Biochemist: The target is an AB hydrolase-1 domain-containing protein from Ferroplasma.

Target sequence: MLEDKFVTINDAKIHYIEDGEGFPFIICHGARFNARTYEETGTIQAVVDSGFHAMSIDFPGYGKSENLAMEMSTFISSFIDALKLEPVVILGASMGGEAVTGFATKYPDKVKALILVGAVGIAEFESDLSKLDGKPMLLIWGKNDSISAPGNYELLMRYNQSAEFSNIGRQHACYLDDSKGFNERIKEFLAKIK

Starting minibinder: MEEFFKNPEVLDVLAEFIKLVKHPPGNELQLIKFFKRVLKERGFDPSLVISTDFESLDEEEVEKKFKELIEELEEIVEKYR

Structure prediction before any mutation:
């Protein structure tokens, strides 16, 4: 198991795990999960094998992170600033995909590339999605995802002609269905943006 | 309502949520908030699915009521699907 790491943000201890060296890659979990999920699926290792510095975070109030009265998009920016990581490649799943999208539309210069996995709530940001146009973007949805409707990835693709789309696995947490396919697709994407 | 639960789109959301939470990490309140947002995003009224005010409950009551809700949703999906 990777070592537990902590950083203080607004007097709260925020947990993350990390591995590898190189350009920073941040992984943001969904509502049911935590930072360790992506160690268990082999996704952290896939990112490291691609030559990146992988960091998987626990959002405030999740896993080993203390709570913070802060919007998750703002939290992502604060985490990046605290570790002086700007710019980053960033992955967000489900709830984390909503947070990453909000962050990227507000701070596009902090984002080199995005990977969004079954992201929810994308319509909330529609008026700002054009700020992502031209950013390297990978969209991964399970084939039968009943939680995140196609409208979410359709909106992202509508406003960003650089977006790539893949169905991997079947369910909303598609990285559990087909961890190998999920990780290989990420490696393929990362090879293009180095 | 019975009509609401006959909607195949509603049943698909319920079934996927049940599957998602089968191995919960113990963050039931956050999962409830997430589920309500998903329902609303899909154009459904969350109060038709979740009648319990989870935010007013202590931790032990949250766990108990969450388990009861999942069992209820499983019965609904079995009945109408």
């Amino acid at each position: 198991m990777l070592e537990d790491k902590f950083v203080t943000i607004n007097d709260a201890k925020i947990h993350y795990i990390e591995d590898g060296e190189g350009f920073p890659f941040i992984i943001c979990h969904g509502a049911r999960f935590n930072a360790r999920t992506y160690e268990e699926t082999g996704t952290i290792q896939a990112v490291v094998d691609s030559g990146f510095h992988a960091m998987s975070i626990d959002f405030p109030g999740y896993g080993k992170s203390e709570n913070l009265a802060m919007e998750m998009s703002t939290f992502i920016s604060s985490f990046i600033d605290a570790l002086k990581l700007e710019p980053v490649v960033i992955l967000g799943a489900s709830m984390g995909g909503e947070a990453v999208t909000g962050f990227a539309t507000k701070y596009p210069d902090k984002v080199k590339a995005l990977i969004l996995v079954g992201a929810v709530g994308i319509a909330e940001f529609e008026s700002d999605l054009s700020k992502l146009d031209g950013k390297p973007m990978l969209l991964i949805w399970g084939k039968n995802d009943s939680i995140s409707a196609p409208g979410n990835y359709e909106l992202l693709m509508r406003y960003n002609q650089s977006a790539e789309f893949s169905n991997i696995g079947r369910q909303h947490a598609c990285y559990l269905d087909d961890s190998k396919g999920f990780n290989e697709r990420i490696k393929e994407f990362l090879a293009k943006i180095k | 309502m019975e009509e609401f639960f006959k909607n195949p789109e509603v049943l698909d959301v319920l079934a996927e949520f049940i599957k998602l939470v089968k191995h919960p990490p113990g963050n039931e309140l956050q999962l409830i908030k997430f589920f309500k947002r998903v329902l609303k995003e899909r154009g459904f009224d969350p109060s038709l699915v979740i009648s319990t005010d989870f935010e007013s409950l202590d931790e032990e009551e949250v766990e108990k009521k969450f388990k009861e809700l999942i069992e209820e949703l499983e019965e609904i999906v079995e009945k109408y699907r």

Structural biologist: The structures here are computed, so every effect on binding is a prediction rather than a measurement.

Biochemist: What does Q30D do, in the binder's third helix?

Structural biologist: It is predicted to weaken binding. Q30 rests against the target's Y62, whereas the aspartate variant has no reliable placement, so its contacts can't be read. A short, charged side chain may be a poor neighbor for that aromatic ring. The starting design remains the parent.

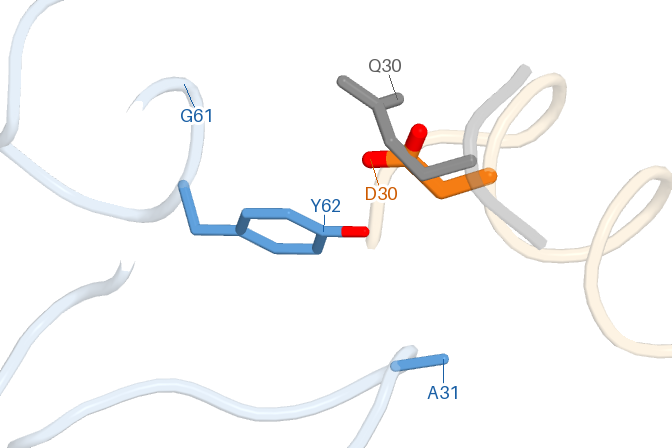
Q30D near the target's A31, G61 and Y62, with the old side chain gray, the new one orange and target residues blue. Here and below, any dashes link polar atoms that lie close in one sampled model; the discussion ignores those that don't recur across predictions.

Biochemist: And P25G, in the loop before that helix?

Structural biologist: This variant is predicted to bind far better. The proline only grazes the target's R32, while glycine hydrogen-bonds to it, including backbone to backbone. Removing the proline ring frees the backbone, which probably lets the loop settle against the arginine. Elsewhere, the binder's L20 trades packing on target R32 for I147, and its R37 gains a salt bridge to target E124, though binder L31 and R42 lose some packing. This becomes the parent.

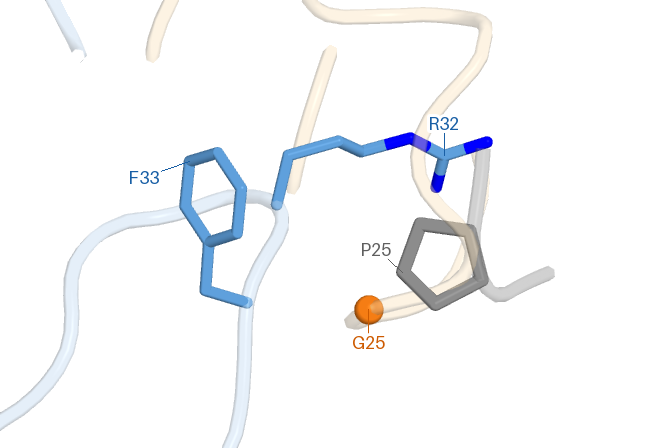
P25G beside the target's R32 and F33.

Biochemist: How about G25S and G26N in that loop, with R37P in helix 3?

Structural biologist: Together they are expected to reduce affinity sharply. In the parent, both glycines hydrogen-bond to target R32 through their backbones, and R37 pairs with target E98 and E124. The variant can't be positioned with any certainty. Replacing the glycines could restrict the loop, and proline removes a positive charge and tends to break helices, but I can't separate those effects. None is kept.

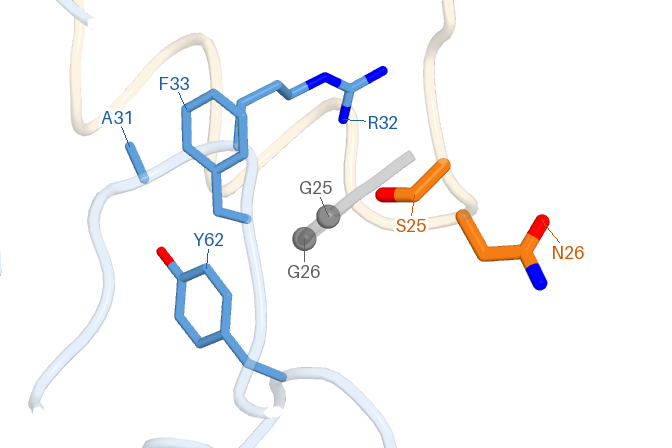
G25S and G26N, with the variant laid onto the parent's pose, near target A31, R32, F33 and Y62.

Biochemist: What happens with V21A, H23Q and I32V?

Structural biologist: That combination comes out ahead in the prediction, though the contacts don't show why. At the end of the binder's helix 2, A21 keeps valine's backbone hydrogen bond to target R32. In the loop, Q23 makes the same kind of bond and lies against target R32 and F33, as histidine does. Binder position 32, in helix 3, has no lasting contact either way. The binder's R42 regains target A149, while its G25 loses the backbone-to-backbone bond and its R37 loses target E124. All three swaps enter the parent.

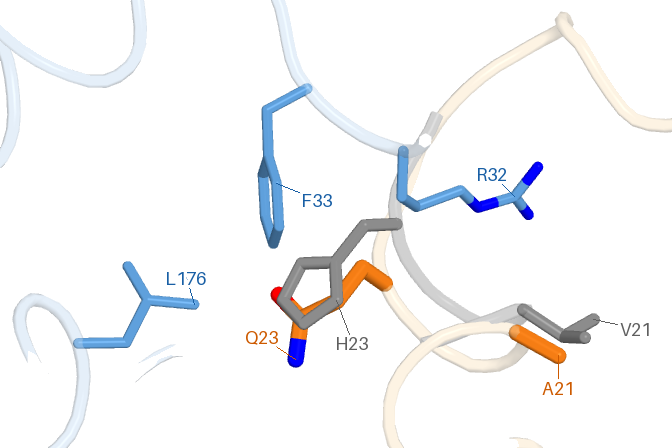
H23Q and V21A by the target's R32, F33 and L176.

Biochemist: Take K19Y, L31E and R37S together.

Structural biologist: They are predicted to impair binding. In helix 3, E31 still lies against target R32, as leucine does, and adds a salt bridge to it. However, S37 loses arginine's bridge to target E98. Position 19, in helix 2, only skims the target with either side chain. The new charge pair may not repay the lost one, or the loss of leucine's hydrophobic surface. The parent stands.

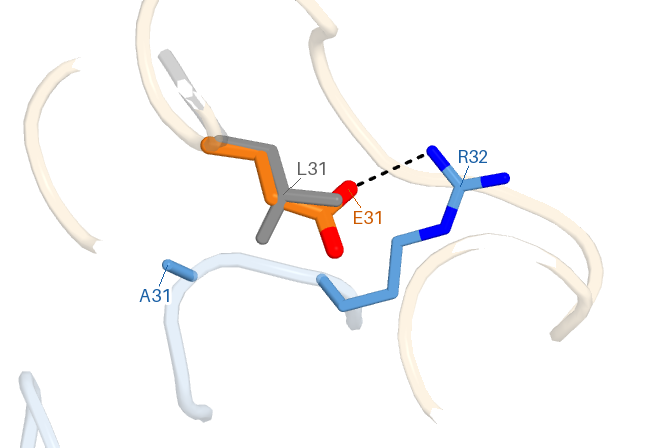
L31E next to the target's A31 and R32.

Biochemist: What about K19G, L31H and E41D?

Structural biologist: The variant falls far behind in the prediction. E41, in helix 3, hydrogen-bonds to the backbone of target G121, and aspartate, one carbon shorter, hardly reaches that residue. H31 still sits against target R32, while G19 gives up a marginal contact with target Q171. The binder's L20 also loses target H172, although its R37 recovers target E124. Shorter reach and a helix-loosening glycine could both contribute, and the swaps are dropped.

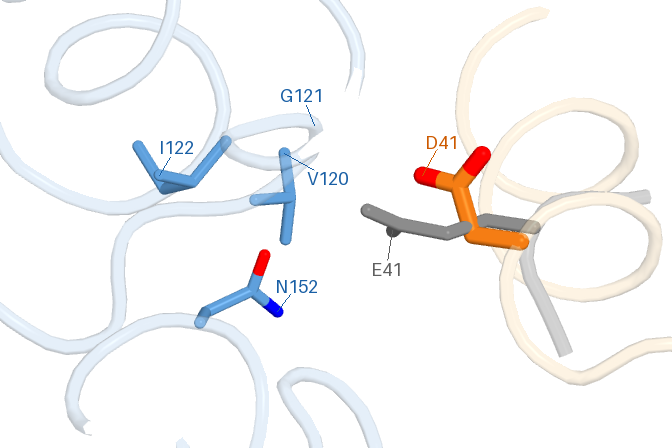
E41D alongside target V120, G121, I122 and N152.

Biochemist: And the set A21F, E28D and V38I?

Structural biologist: It is predicted to bind worse, despite some new contacts. In helix 3, D28 forms a salt bridge with target R32, which glutamate only brushes, and I38 touches target V120 as well as valine's partner, I147. F21 keeps the backbone bond to target R32. But the binder's L20 loses target H172, and its E41 loses the bond to target G121. The extra bulk may nudge the helices out of their best fit, so the parent is unchanged.

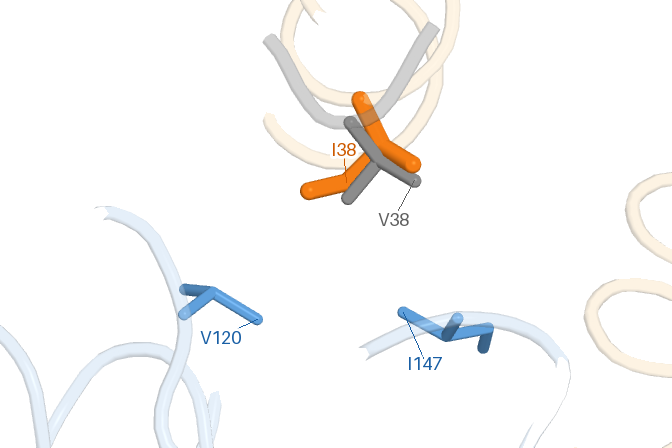
V38I with the target's V120 and I147.

Biochemist: What does Q23N do on its own?

Structural biologist: It is predicted to weaken binding greatly. Asparagine keeps the loop's backbone bond to target R32 but loses glutamine's packing against R32 and F33. Nearby, binder L20 loses target F33, and binder A21 loses its bond to target R32. The amide is the same and only one carbon is missing, so I infer that reach matters here and helps seat the neighbors. Q23 stays.

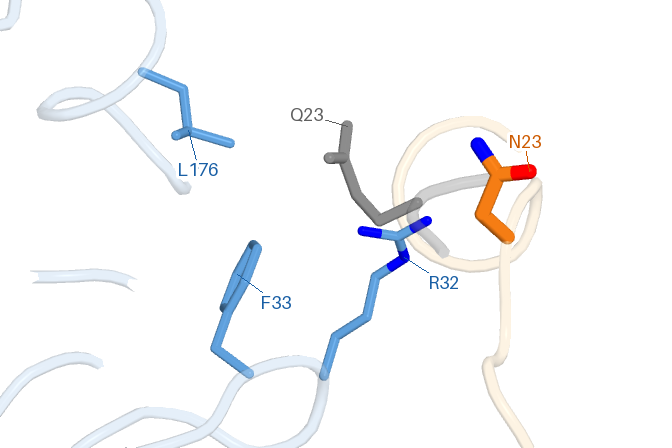
Q23N near target R32, F33 and L176.

Biochemist: How do F17H, E28F and F34Y fare?

Structural biologist: They come out far behind in the prediction. The parent's F34, in helix 3, nestles among target A31, M95, V120 and I147, while its F17 and E28 only graze target I147 and R32, respectively. The variant yields no dependable binding arrangement. A tyrosine hydroxyl could be costly in that hydrophobic patch, but the other swaps might also disturb the binder's fold. None carries forward.

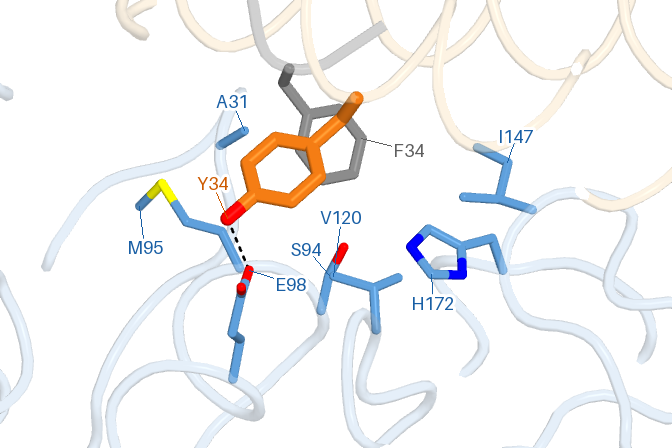
F34Y among target A31, S94, M95, E98, V120, I147 and H172.

Biochemist: Suppose the swaps are A21E, G25W and R37N.

Structural biologist: Predicted binding is much worse, and the binder shifts on the target. E21 loses the backbone bond to target R32, N37 loses the bridge to target E98, and W25 merely brushes target G61 instead of R32. The binder's E16 gives up its hydrogen bond to target H172 and pairs with R32, which also ends up near the like-charged binder K19. Perhaps the loop has no room for tryptophan in the original pose, though no swap is isolated. The parent holds.

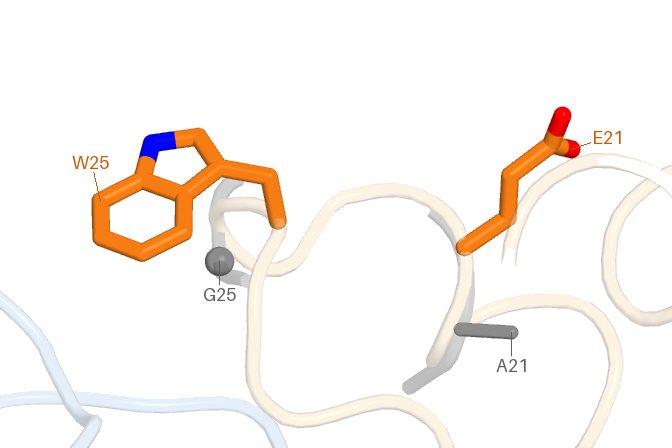
G25W and A21E, with the parent laid onto the variant's pose and no target residue close enough to draw.

Biochemist: What comes of G26E, R42H and K64R?

Structural biologist: They are expected to enhance affinity. In helix 3, R42 hydrogen-bonds to the backbone of target S146 and touches A149, whereas H42 bonds to the backbone of both S146 and I147. The compact ring may suit that target loop better. E26 makes only glancing contact with target R32, and position 64, in helix 4, has no stable contact before or after. The binder's Q23 also gains target L176, and its L31 regains target A31. The credit belongs to the group, which joins the parent.

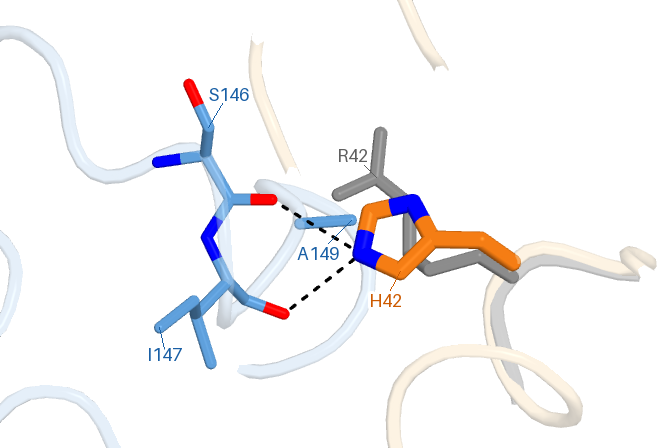
R42H beside the target's S146, I147 and A149.

Biochemist: And V13Q, L20W and E28Q?

Structural biologist: This variant is predicted to bind worse, and its pose moves. L20, in helix 2, fits against target F33, I147 and H172, with a backbone bond to R32. Tryptophan loses those interactions and lies against target A31 and R32, suggesting it is too large for leucine's place. The binder's E16 also loses target Q171 and H172. Q13 gains a bond to the target's S146 backbone and packing on I147, while Q28 loses a faint contact with target R32. The swaps are discarded.

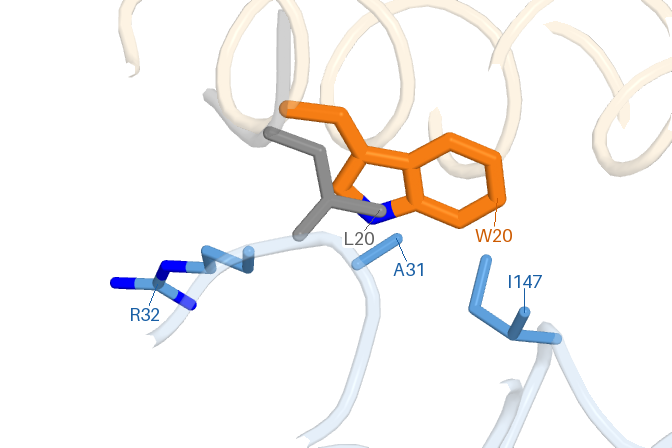
L20W, with the parent laid onto the variant's pose, near target A31, R32 and I147.

Biochemist: What about A21F, G25P and Q30I?

Structural biologist: They are predicted to impair binding severely. F21 and P25 both press against target R32, but position 21 loses its backbone bond to it. I30 keeps contact with target Y62 yet lacks the amide for glutamine's bond to the target's G61 backbone. The binder's Q23 also loses target F33 and L176. This undoes the earlier P25G swap, so a stiffer loop is a likely contributor. The parent is retained.

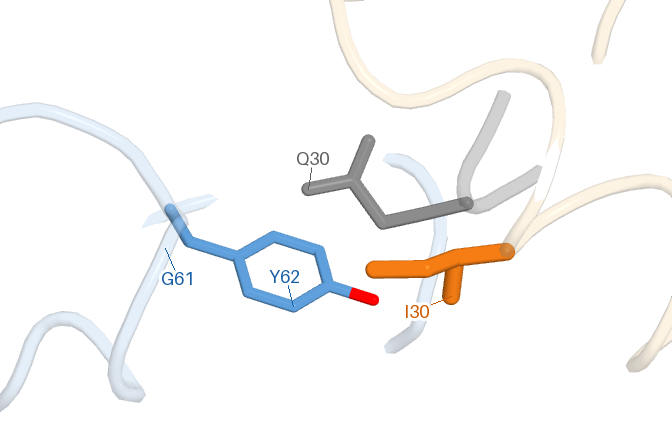
Q30I by the target's G61 and Y62.

Biochemist: How does the design respond to E16T, Q23W and N27F?

Structural biologist: Expected affinity drops steeply. In the binder's loop, N27 hydrogen-bonds to target R32 and the A31 backbone. Phenylalanine can't make those bonds and rests on target G61, Y62 and G63. In helix 2, the shorter T16 bonds to target S146 but loses glutamate's hold on Q171 and H172. W23 keeps glutamine's contacts and adds packing on target R32, so the lost polar anchors at 16 and 27 seem the likelier cause. Nothing is adopted.

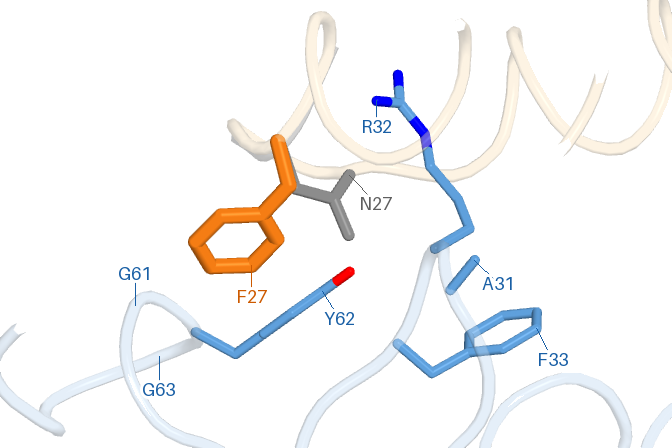
N27F among target A31, R32, F33, G61, Y62 and G63.

Biochemist: And Q30N, R37K and E41R, all in helix 3?

Structural biologist: Predicted binding is essentially unchanged. N30 stays against target Y62 but loses the bond to G61, and K37 loses the bridge to target E98. R41 gives up glutamate's bond to the target's G121 backbone, yet packs there and forms salt bridges with target E98 and E124. It may take over R37's role at that acidic patch. With no gain, the parent stays.

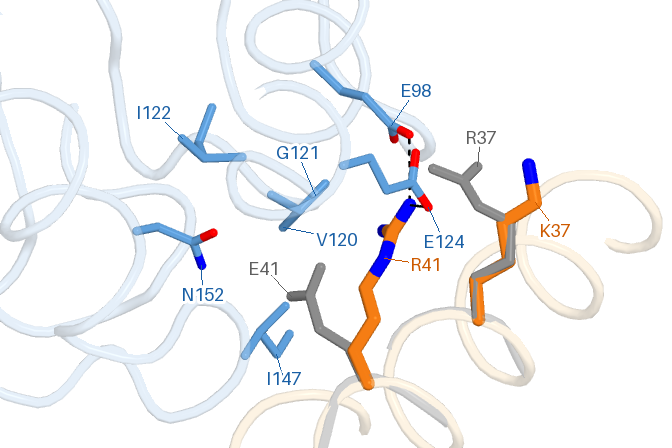
E41R and R37K near target E98, V120, G121, I122, E124, I147 and N152.

Biochemist: Which design is best overall?

Structural biologist: The one carrying V21A, H23Q, P25G, G26E, I32V, R42H and K64R. It is predicted to bind far better than the start, with a confidently modeled interface.

Final sequence: MEEFFKNPEVLDVLAEFIKLAKQPGENELQLVKFFKRVLKEHGFDPSLVISTDFESLDEEEVERKFKELIEELEEIVEKYR

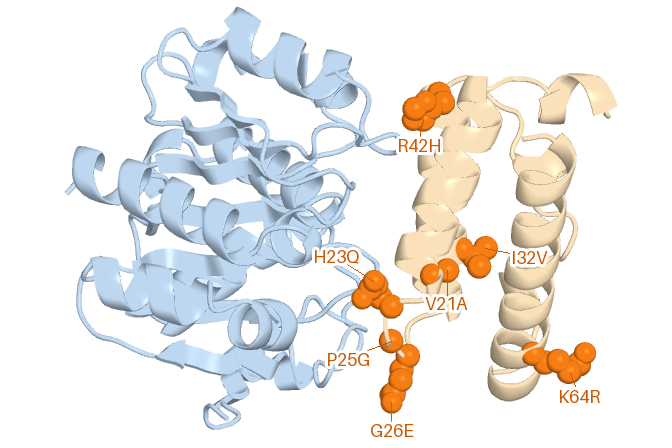
The whole final complex, with the target pale blue, the binder pale orange and side chains that differ from the start as orange spheres.

Biochemist: So what does this target want from a binder?

Structural biologist: The predictions favor a flexible loop fitted around target R32, with backbone hydrogen bonds from binder positions 20, 21 and 23. The clearest evidence is for glycine over proline at 25, glutamine over asparagine at 23, and glutamine over aspartate at 30, beside target Y62.

The rest is inferred from grouped swaps. The favored hydrophobic core is binder L20, L31, F34 and V38, covering target A31, F33, M95, V120 and I147. Around it, the models favor polar side chains that reach the target's backbone: binder E16 to H172, N27 to A31, E41 to G121, and H42 to S146 and I147. An arginine facing target E98 also suits, from binder position 37 or possibly 41.

They disfavor proline in helix 3, added bulk at binder positions 20, 25 and 34, and shortening the side chains at 16, 23 and 41. A new salt bridge to target R32 is no guarantee of better predicted binding when established contacts are lost alongside it.